The target is a bacterial molybdopterin oxidoreductase, possibly just one domain of it. The site spans a helix, a short strand and neighboring loops, and the binder is a nanobody.

Target sequence: MSDLPALDRLTCVLCPVGCELEVRRDATGELEIHGNQCDKGVPFAIEEVLHPKRNLATSVPVRGTPAKMASVRLSGPVPREFVFPILAEIAKLRPEAPVRRGQVLIADVLGTGVDVIATRTVG

Starting nanobody: QVQLQESGGGLVQAGGSLRLSCAASGNIDGISKMGWYRQAPGKERELVASINALGYTEYADSVKGRFTISRDNAKNTVYLQMNSLKPEDTAVYYCAATQRRIAIGPGEPAGVTNYWGQGTQVTVSS

Folding the sequences together gives this model.
């Protein structure tokens, strides 16, 4: 086993087993994946280390209907480093009622190719 | 609402280099992506390179390794460094910007508006 320190530790989410994966670089710089119980754990871990992505769901206040919030989500996953900048854009939203489930509230947020979509009808 | 001013085009020999600039002005709030497209005579306009608000870049396969897009946020300017130019790169190069459109009325979905520059000619002689 490599003497090099682990680059990352992560849980495989491809099936209910939830393998605890460890990613290391060998002496030549290649990634080594350990802890997977099936073939899919290796490419999952490599993709997660090289291109970590996240889904996002949150809520925004809705104007024109007191004390109401609309739930929102991204239309797809984004690189991990985009999460907080996207949350900052979502935090600026103050949609007017009615908000319809499926309504796009921000199209192509920050040029990422994903939309911010309402997941609940409000008002 | 957004004005795009291109510069840097011209005539260059094959193997040479050019650097295109595009300065954005006006109501630049909400610009999510900027980039370069090109159109050769008799062909459709095609994406060359783009850079989003977070610095992620995309390139056409035909220019990967030869062209580099970059951004100077202080000047609201994007650049296209074009190296190892080929006669096939001859085209009018257009700066483009994508700006998010805020939903206007209740229940209306958001969208985007695209803006284009006037274009700058790049001619690569053999």
């Amino acid at each position: 086993m490599s003497d090099l320190p682990a680059l990352d530790r992560l849980t495989c989410v491809l099936c209910p087993v939830g393998c605890e994966l460890e990613v290391r670089r060998d002496a030549t710089g290649e990634l080594e994946i350990h802890g997977n119980q099936c073939d899919k754990g290796v490419p999952f871990a490599i993709e997660e280390v090289l291109h970590p992505k996240r889904n996002l769901a949150t809520s925004v206040p809705v104007r024109g209907t007191p004390a109401k919030m609309a739930s929102v989500r991204l239309s797809g996953p984004v690189p991990r480093e985009f999460v907080f900048p996207i949350l900052a854009e979502i935090a600026k939203l103050r949609p007017e009622a009615p908000v319809r489930r499926g309504q796009v509230l921000i199209a192509d947020v920050l040029g990422t190719g994903v939309d911010v979509i309402a997941t609940r009808t409000v008002g | 609402q957004v004005q795009l001013q291109e510069s840097g085009g011209g005539l260059v020999q094959a193997g040479g280099s050019l650097r295109l600039s595009c300065a954005a002005s006006g109501n630049i709030d909400g610009i999510s992506k900027m980039g370069w497209y090109r159109q050769a005579p008799g062909k459709e306009r095609e994406l060359v390179a783009s850079i989003n608000a977070l610095g992620y870049t995309e390139y056409a396969d035909s220019v990967k390794g030869r062209f580099t897009i970059s951004r100077d946020n202080a000047k609201n300017t994007v650049y296209l460094q074009m190296n190892s130019l080929k006669p096939e790169d001859t085209a009018v190069y257009y700066c483009a910007a994508t700006q998010r459109r805020i939903a206007i009325g209740p229940g209306e979905p958001a969208g985007v508006t695209n803006y284009w520059g006037q274009g700058t000619q790049v001619t690569v002689s053999s």

Every structure and binding effect described here is computed, not measured. Numbering runs sequentially along each chain, without an antibody scheme. Each mutant is built on the current lead, initially the starting nanobody, and compared with it.

## E108→V

Binder E108, in CDR3, hydrogen-bonds through its backbone to target Q103. What does valine do here?

The swap is predicted to impair binding and is dropped. The mutant has no reliable pose, so the cause is uncertain.

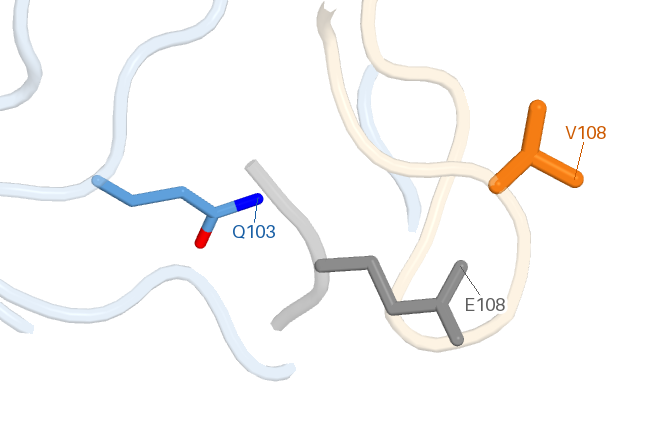
E108→V overlaid on the earlier pose near target Q103, with the old side chain gray, the new one orange and target residues blue. The close-ups each come from a single predicted structure, whose polar contacts are dashed; only those that persist from model to model count as bonds in the text.

## S32→I

In CDR1, binder S32 rests against target L110. How does the larger isoleucine fare?

Computed binding goes up, and this becomes the current lead. I32 touches target D108, L110 and G111, probably covering the loop better. Binder K33 gains a salt bridge to target D108, while binder R100 loses its bridge to target E89.

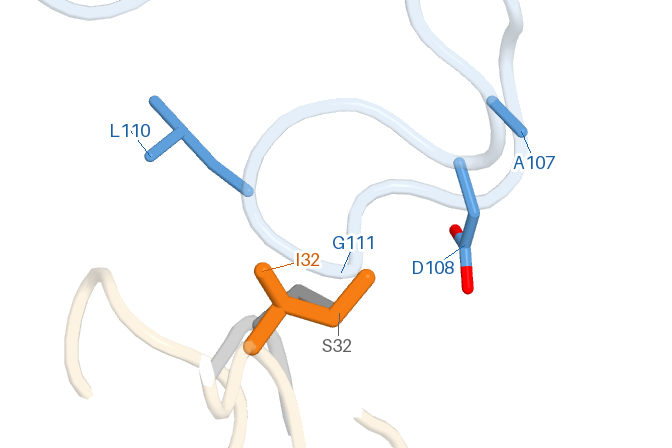
S32→I beside target D108, L110 and G111.

## L54→F

Binder L54, in CDR2, nestles against target F82, P85 and L110. What happens with an aromatic ring?

The calculation disfavors it, so leucine stays. F54 keeps those partners and adds target T112, but backbone hydrogen bonds from binder A53 to target L110 and binder G107 to target P98 disappear. The ring may shift how the nanobody sits.

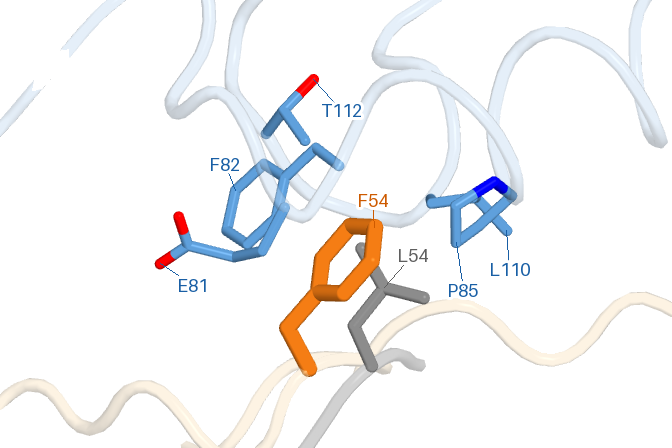
L54→F among target F82, P85, L110 and T112.

## L54→Q

How does polar glutamine compare with binder L54 on that same nonpolar patch?

This is a predicted loss and is set aside. Q54 retains only target L110, and the neighboring hydrogen bonds rearrange. Together with phenylalanine, it suggests that the patch needs both leucine's greasiness and its size.

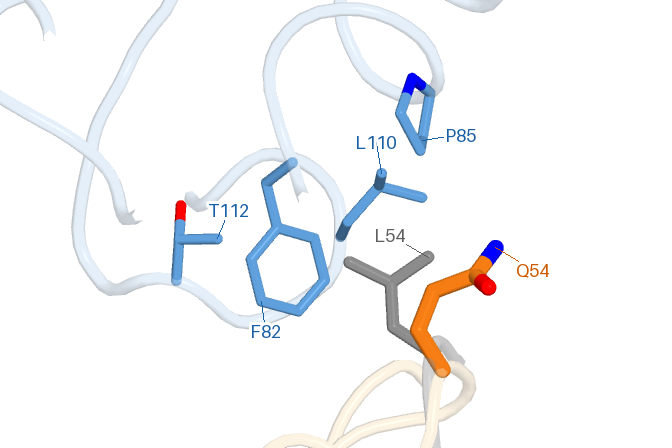
L54→Q with target F82, P85 and L110.

## P106→L

Binder P106, in CDR3, leans on target E96. What follows from swapping in leucine?

Computed binding goes down, and proline is kept. L106 makes no lasting contact, and binder G107, E108 and A110 lose their hydrogen bonds to target P98, Q103 and V104. Proline's rigid ring probably holds this stretch in shape.

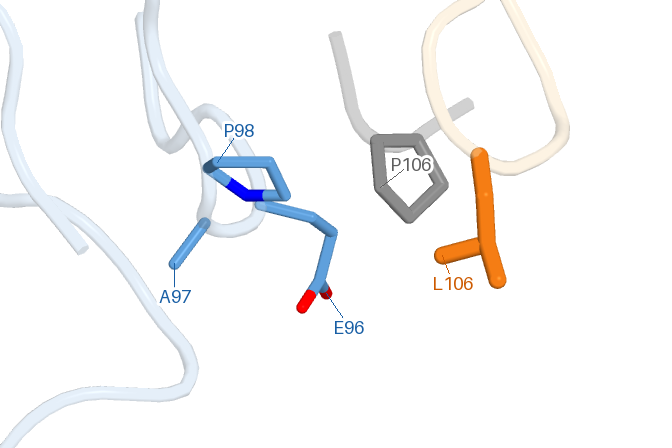
P106→L near target E96, A97 and P98.

## Y56→Q

Binder Y56, in CDR2, hydrogen-bonds to target E81 and lies against both it and F82. What is the effect of glutamine?

The swap is predicted to improve binding and joins the current lead. Q56 touches only target F82. Binder R100 regains its salt bridge to target E89, though close to the like-charged K92, and binder V112 leaves target A107. The restored bridge may help, but the contacts offer no clear explanation.

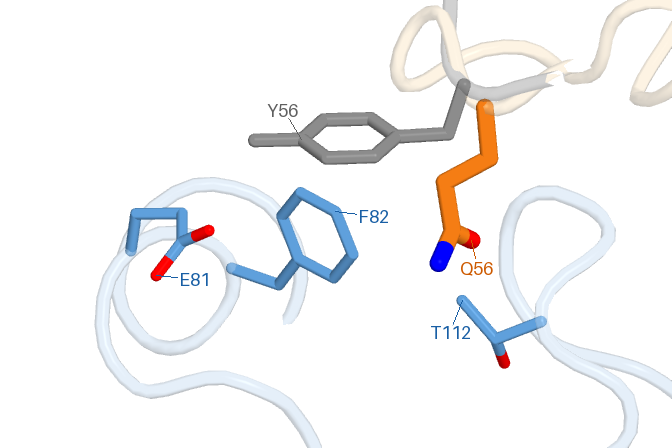
Y56→Q beside target E81 and F82.

## N52→W

Binder N52, in CDR2, sits against target G111 and hydrogen-bonds to its backbone. How does tryptophan fare?

The result is a large predicted loss, and the swap is discarded. No dependable pose emerges, but so big a ring plausibly lacks room against the target loop.

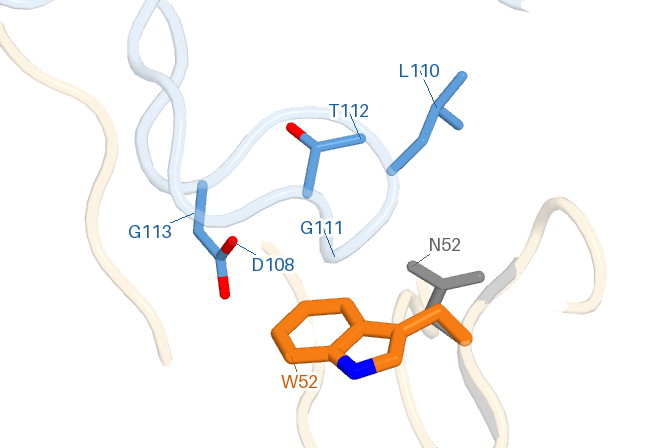
N52→W overlaid on the earlier pose near target L110, G111 and T112.

## G111→T

The binder's own G111, in CDR3, only grazes target A107. Does giving it a threonine side chain matter?

Computed binding is essentially unchanged, so the current lead stands. T111 is just as peripheral, which may explain the indifference, although binder V112 returns to target A107.

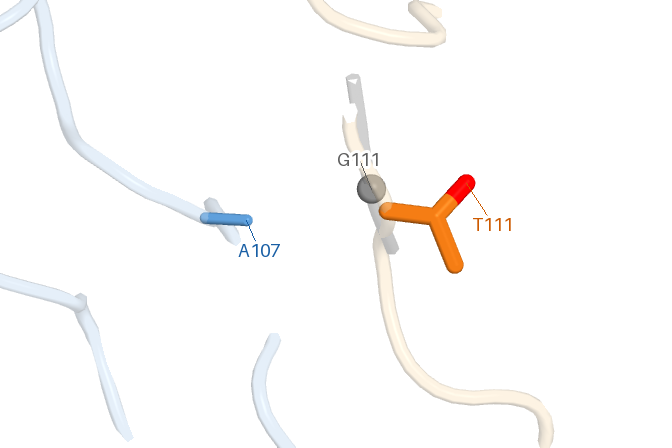
Binder G111→T near target A107.

## I32→V

Binder I32 covers target D108, L110 and G111. What comes of valine, one carbon smaller?

It is predicted to diminish binding, and isoleucine remains. V32 still meets target L110 and G111 but misses D108. As with serine, the shorter reach is the likely drawback.

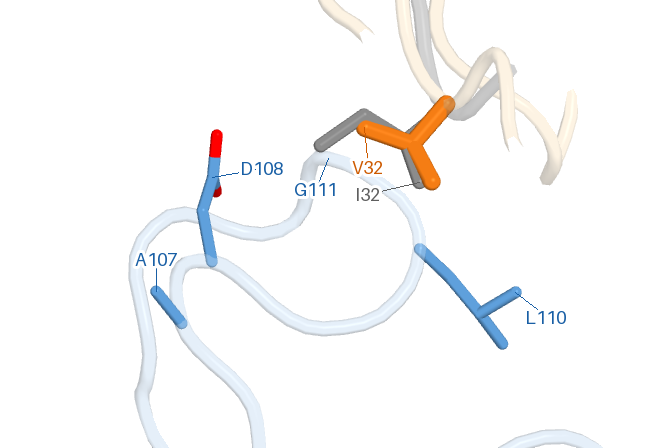
I32→V beside target D108, L110 and G111.

## A110→G

Binder A110, in CDR3, lies against target V104, L105 and I106. What happens without its methyl group?

The calculation favors this mutant, which becomes the current lead. G110 forms a backbone hydrogen bond with target V104, and binder I102 now settles against target K92, L93 and I106. Glycine's small size and flexibility probably let CDR3 seat more closely.

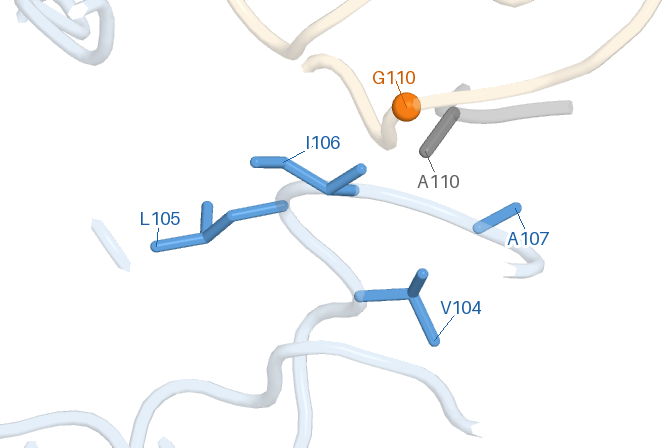
A110→G along target V104, L105, I106 and A107.

## N52→T

How does compact threonine compare with binder N52, which contacts and hydrogen-bonds to target G111?

The prediction is about level, and asparagine is retained. T52 still touches target G111 without the hydrogen bond. The salt bridge from binder K33 to target D108 also goes, as does the backbone bond from binder A53 to target L110. Given the tryptophan result, modest size seems to matter more here than these bonds.

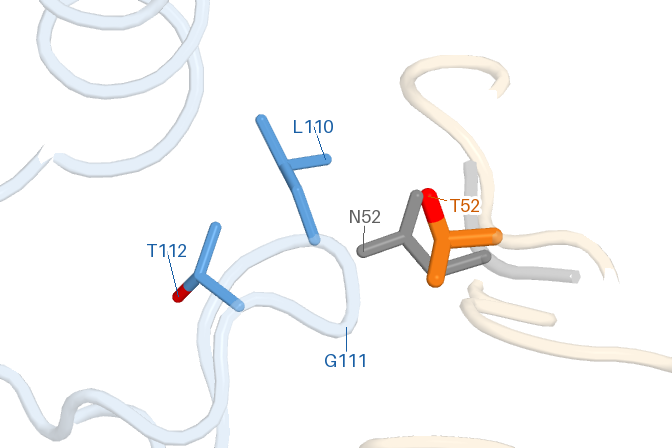
N52→T beside target L110, G111 and T112.

## G105→Y

Binder G105, in CDR3, just brushes target E96. What does tyrosine do in its place?

Binding is predicted to suffer, so glycine stays. Y105 merely skims target Q103, while binder P106 picks up target A97. The loop may give up useful flexibility for a ring that finds little to hold.

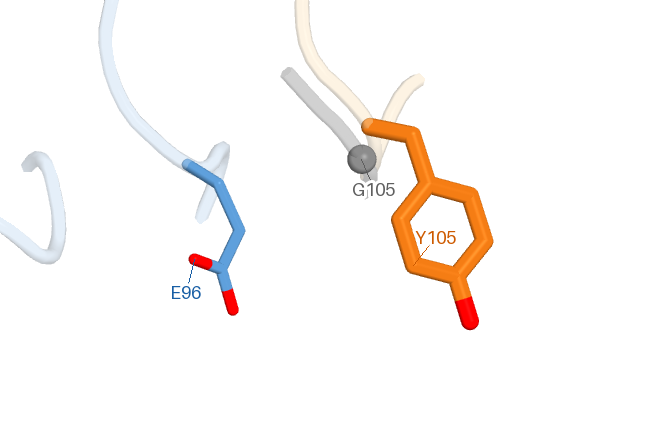
G105→Y near target E96.

## G107→I

Binder G107 shares a backbone hydrogen bond with target P98. What is the result of a swap to isoleucine?

Computed binding falls sharply, and the mutant is dropped. I107 has no persistent contact. Binder E108 loses its bond to target Q103, and binder I102 leaves target K92. A branched side chain probably prevents a backbone shape that glycine allows.

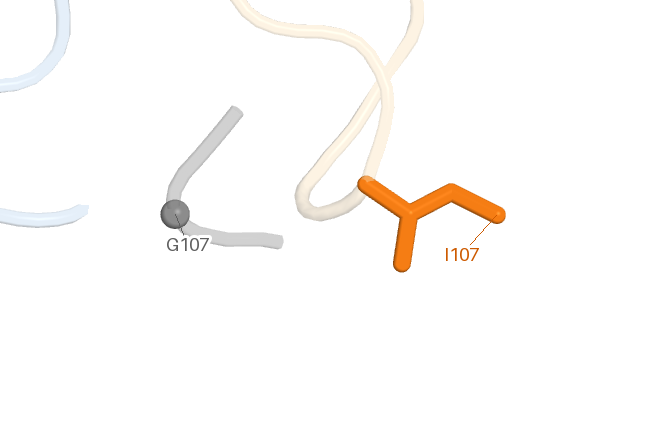
G107→I with the old binder overlaid on the new pose and no target residue near enough to draw.

## I104→K with G111→I

Binder I104 makes a backbone hydrogen bond with target E96, and binder G111 lies at the fringe of target A107. How do lysine and isoleucine, respectively, fare together?

The pair is predicted to boost binding, and both enter the current lead. K104 keeps the backbone bond, I111 remains marginal, and binder V112 regains target A107. That contact also returned with G111→T without a predicted gain, so the contacts leave this result unexplained, and neither swap can be credited alone.

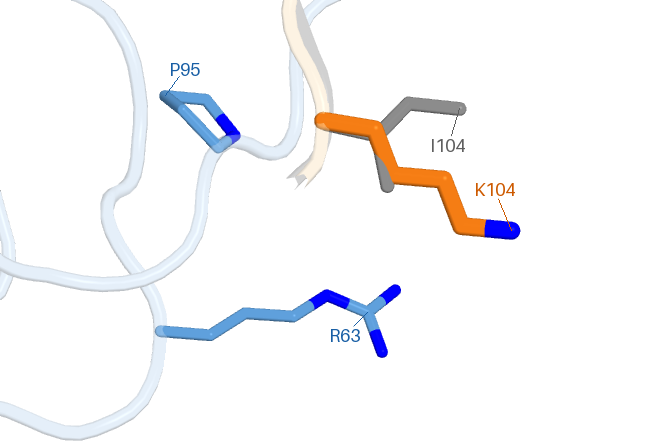
I104→K with target R63 and P95.

## I102→T

Binder I102 fits against target K92, L93 and I106. What changes with threonine?

The swap is strongly disfavored by the calculation and is not kept. T102 holds no stable contact, and binder A103 loses both its packing and its backbone bond with target L105. A smaller, polar side chain probably cannot anchor CDR3 on this largely nonpolar surface.

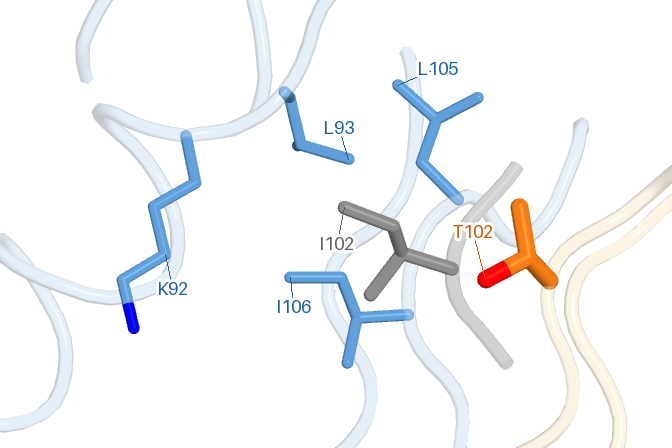
I102→T near target K92, L93, L105 and I106.

## The resulting design

The best design overall carries S32→I, Y56→Q, I104→K, A110→G and G111→I. Its modelled interface is confident, and its predicted binding is far better than at the start.

Final nanobody: QVQLQESGGGLVQAGGSLRLSCAASGNIDGIIKMGWYRQAPGKERELVASINALGQTEYADSVKGRFTISRDNAKNTVYLQMNSLKPEDTAVYYCAATQRRIAKGPGEPGIVTNYWGQGTQVTVSS

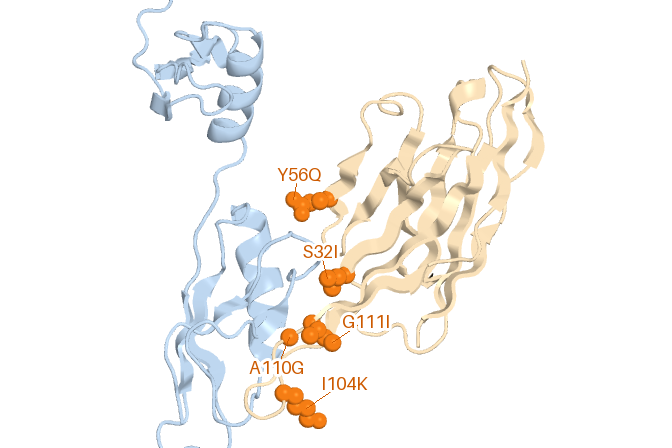
The final complex, with the target pale blue, the binder pale orange and side chains that differ from the start as orange spheres.

## What this target wants

The predictions favor well-fitted nonpolar side chains at the binder's anchors: I32 on target D108, L110 and G111, L54 on target F82, P85 and L110, and I102 on target K92, L93 and I106. They also prefer a compact residue at binder position 52 and glutamine over tyrosine at 56. Binder K33 and R100 form salt bridges with target D108 and E89, though neither was itself swapped.

CDR3 attaches largely through backbone hydrogen bonds, with binder A103, K104, G107, E108 and G110 meeting target L105, E96, P98, Q103 and V104, respectively. The calculations favor keeping the binder's G105, P106, G107, E108 and G110, probably to preserve the loop's shape, and support K104 and I111 only as a pair. On these predictions, avoid bulk at binder positions 52, 105 and 107, shorter side chains at 32 and 102, and an aromatic or polar replacement at 54.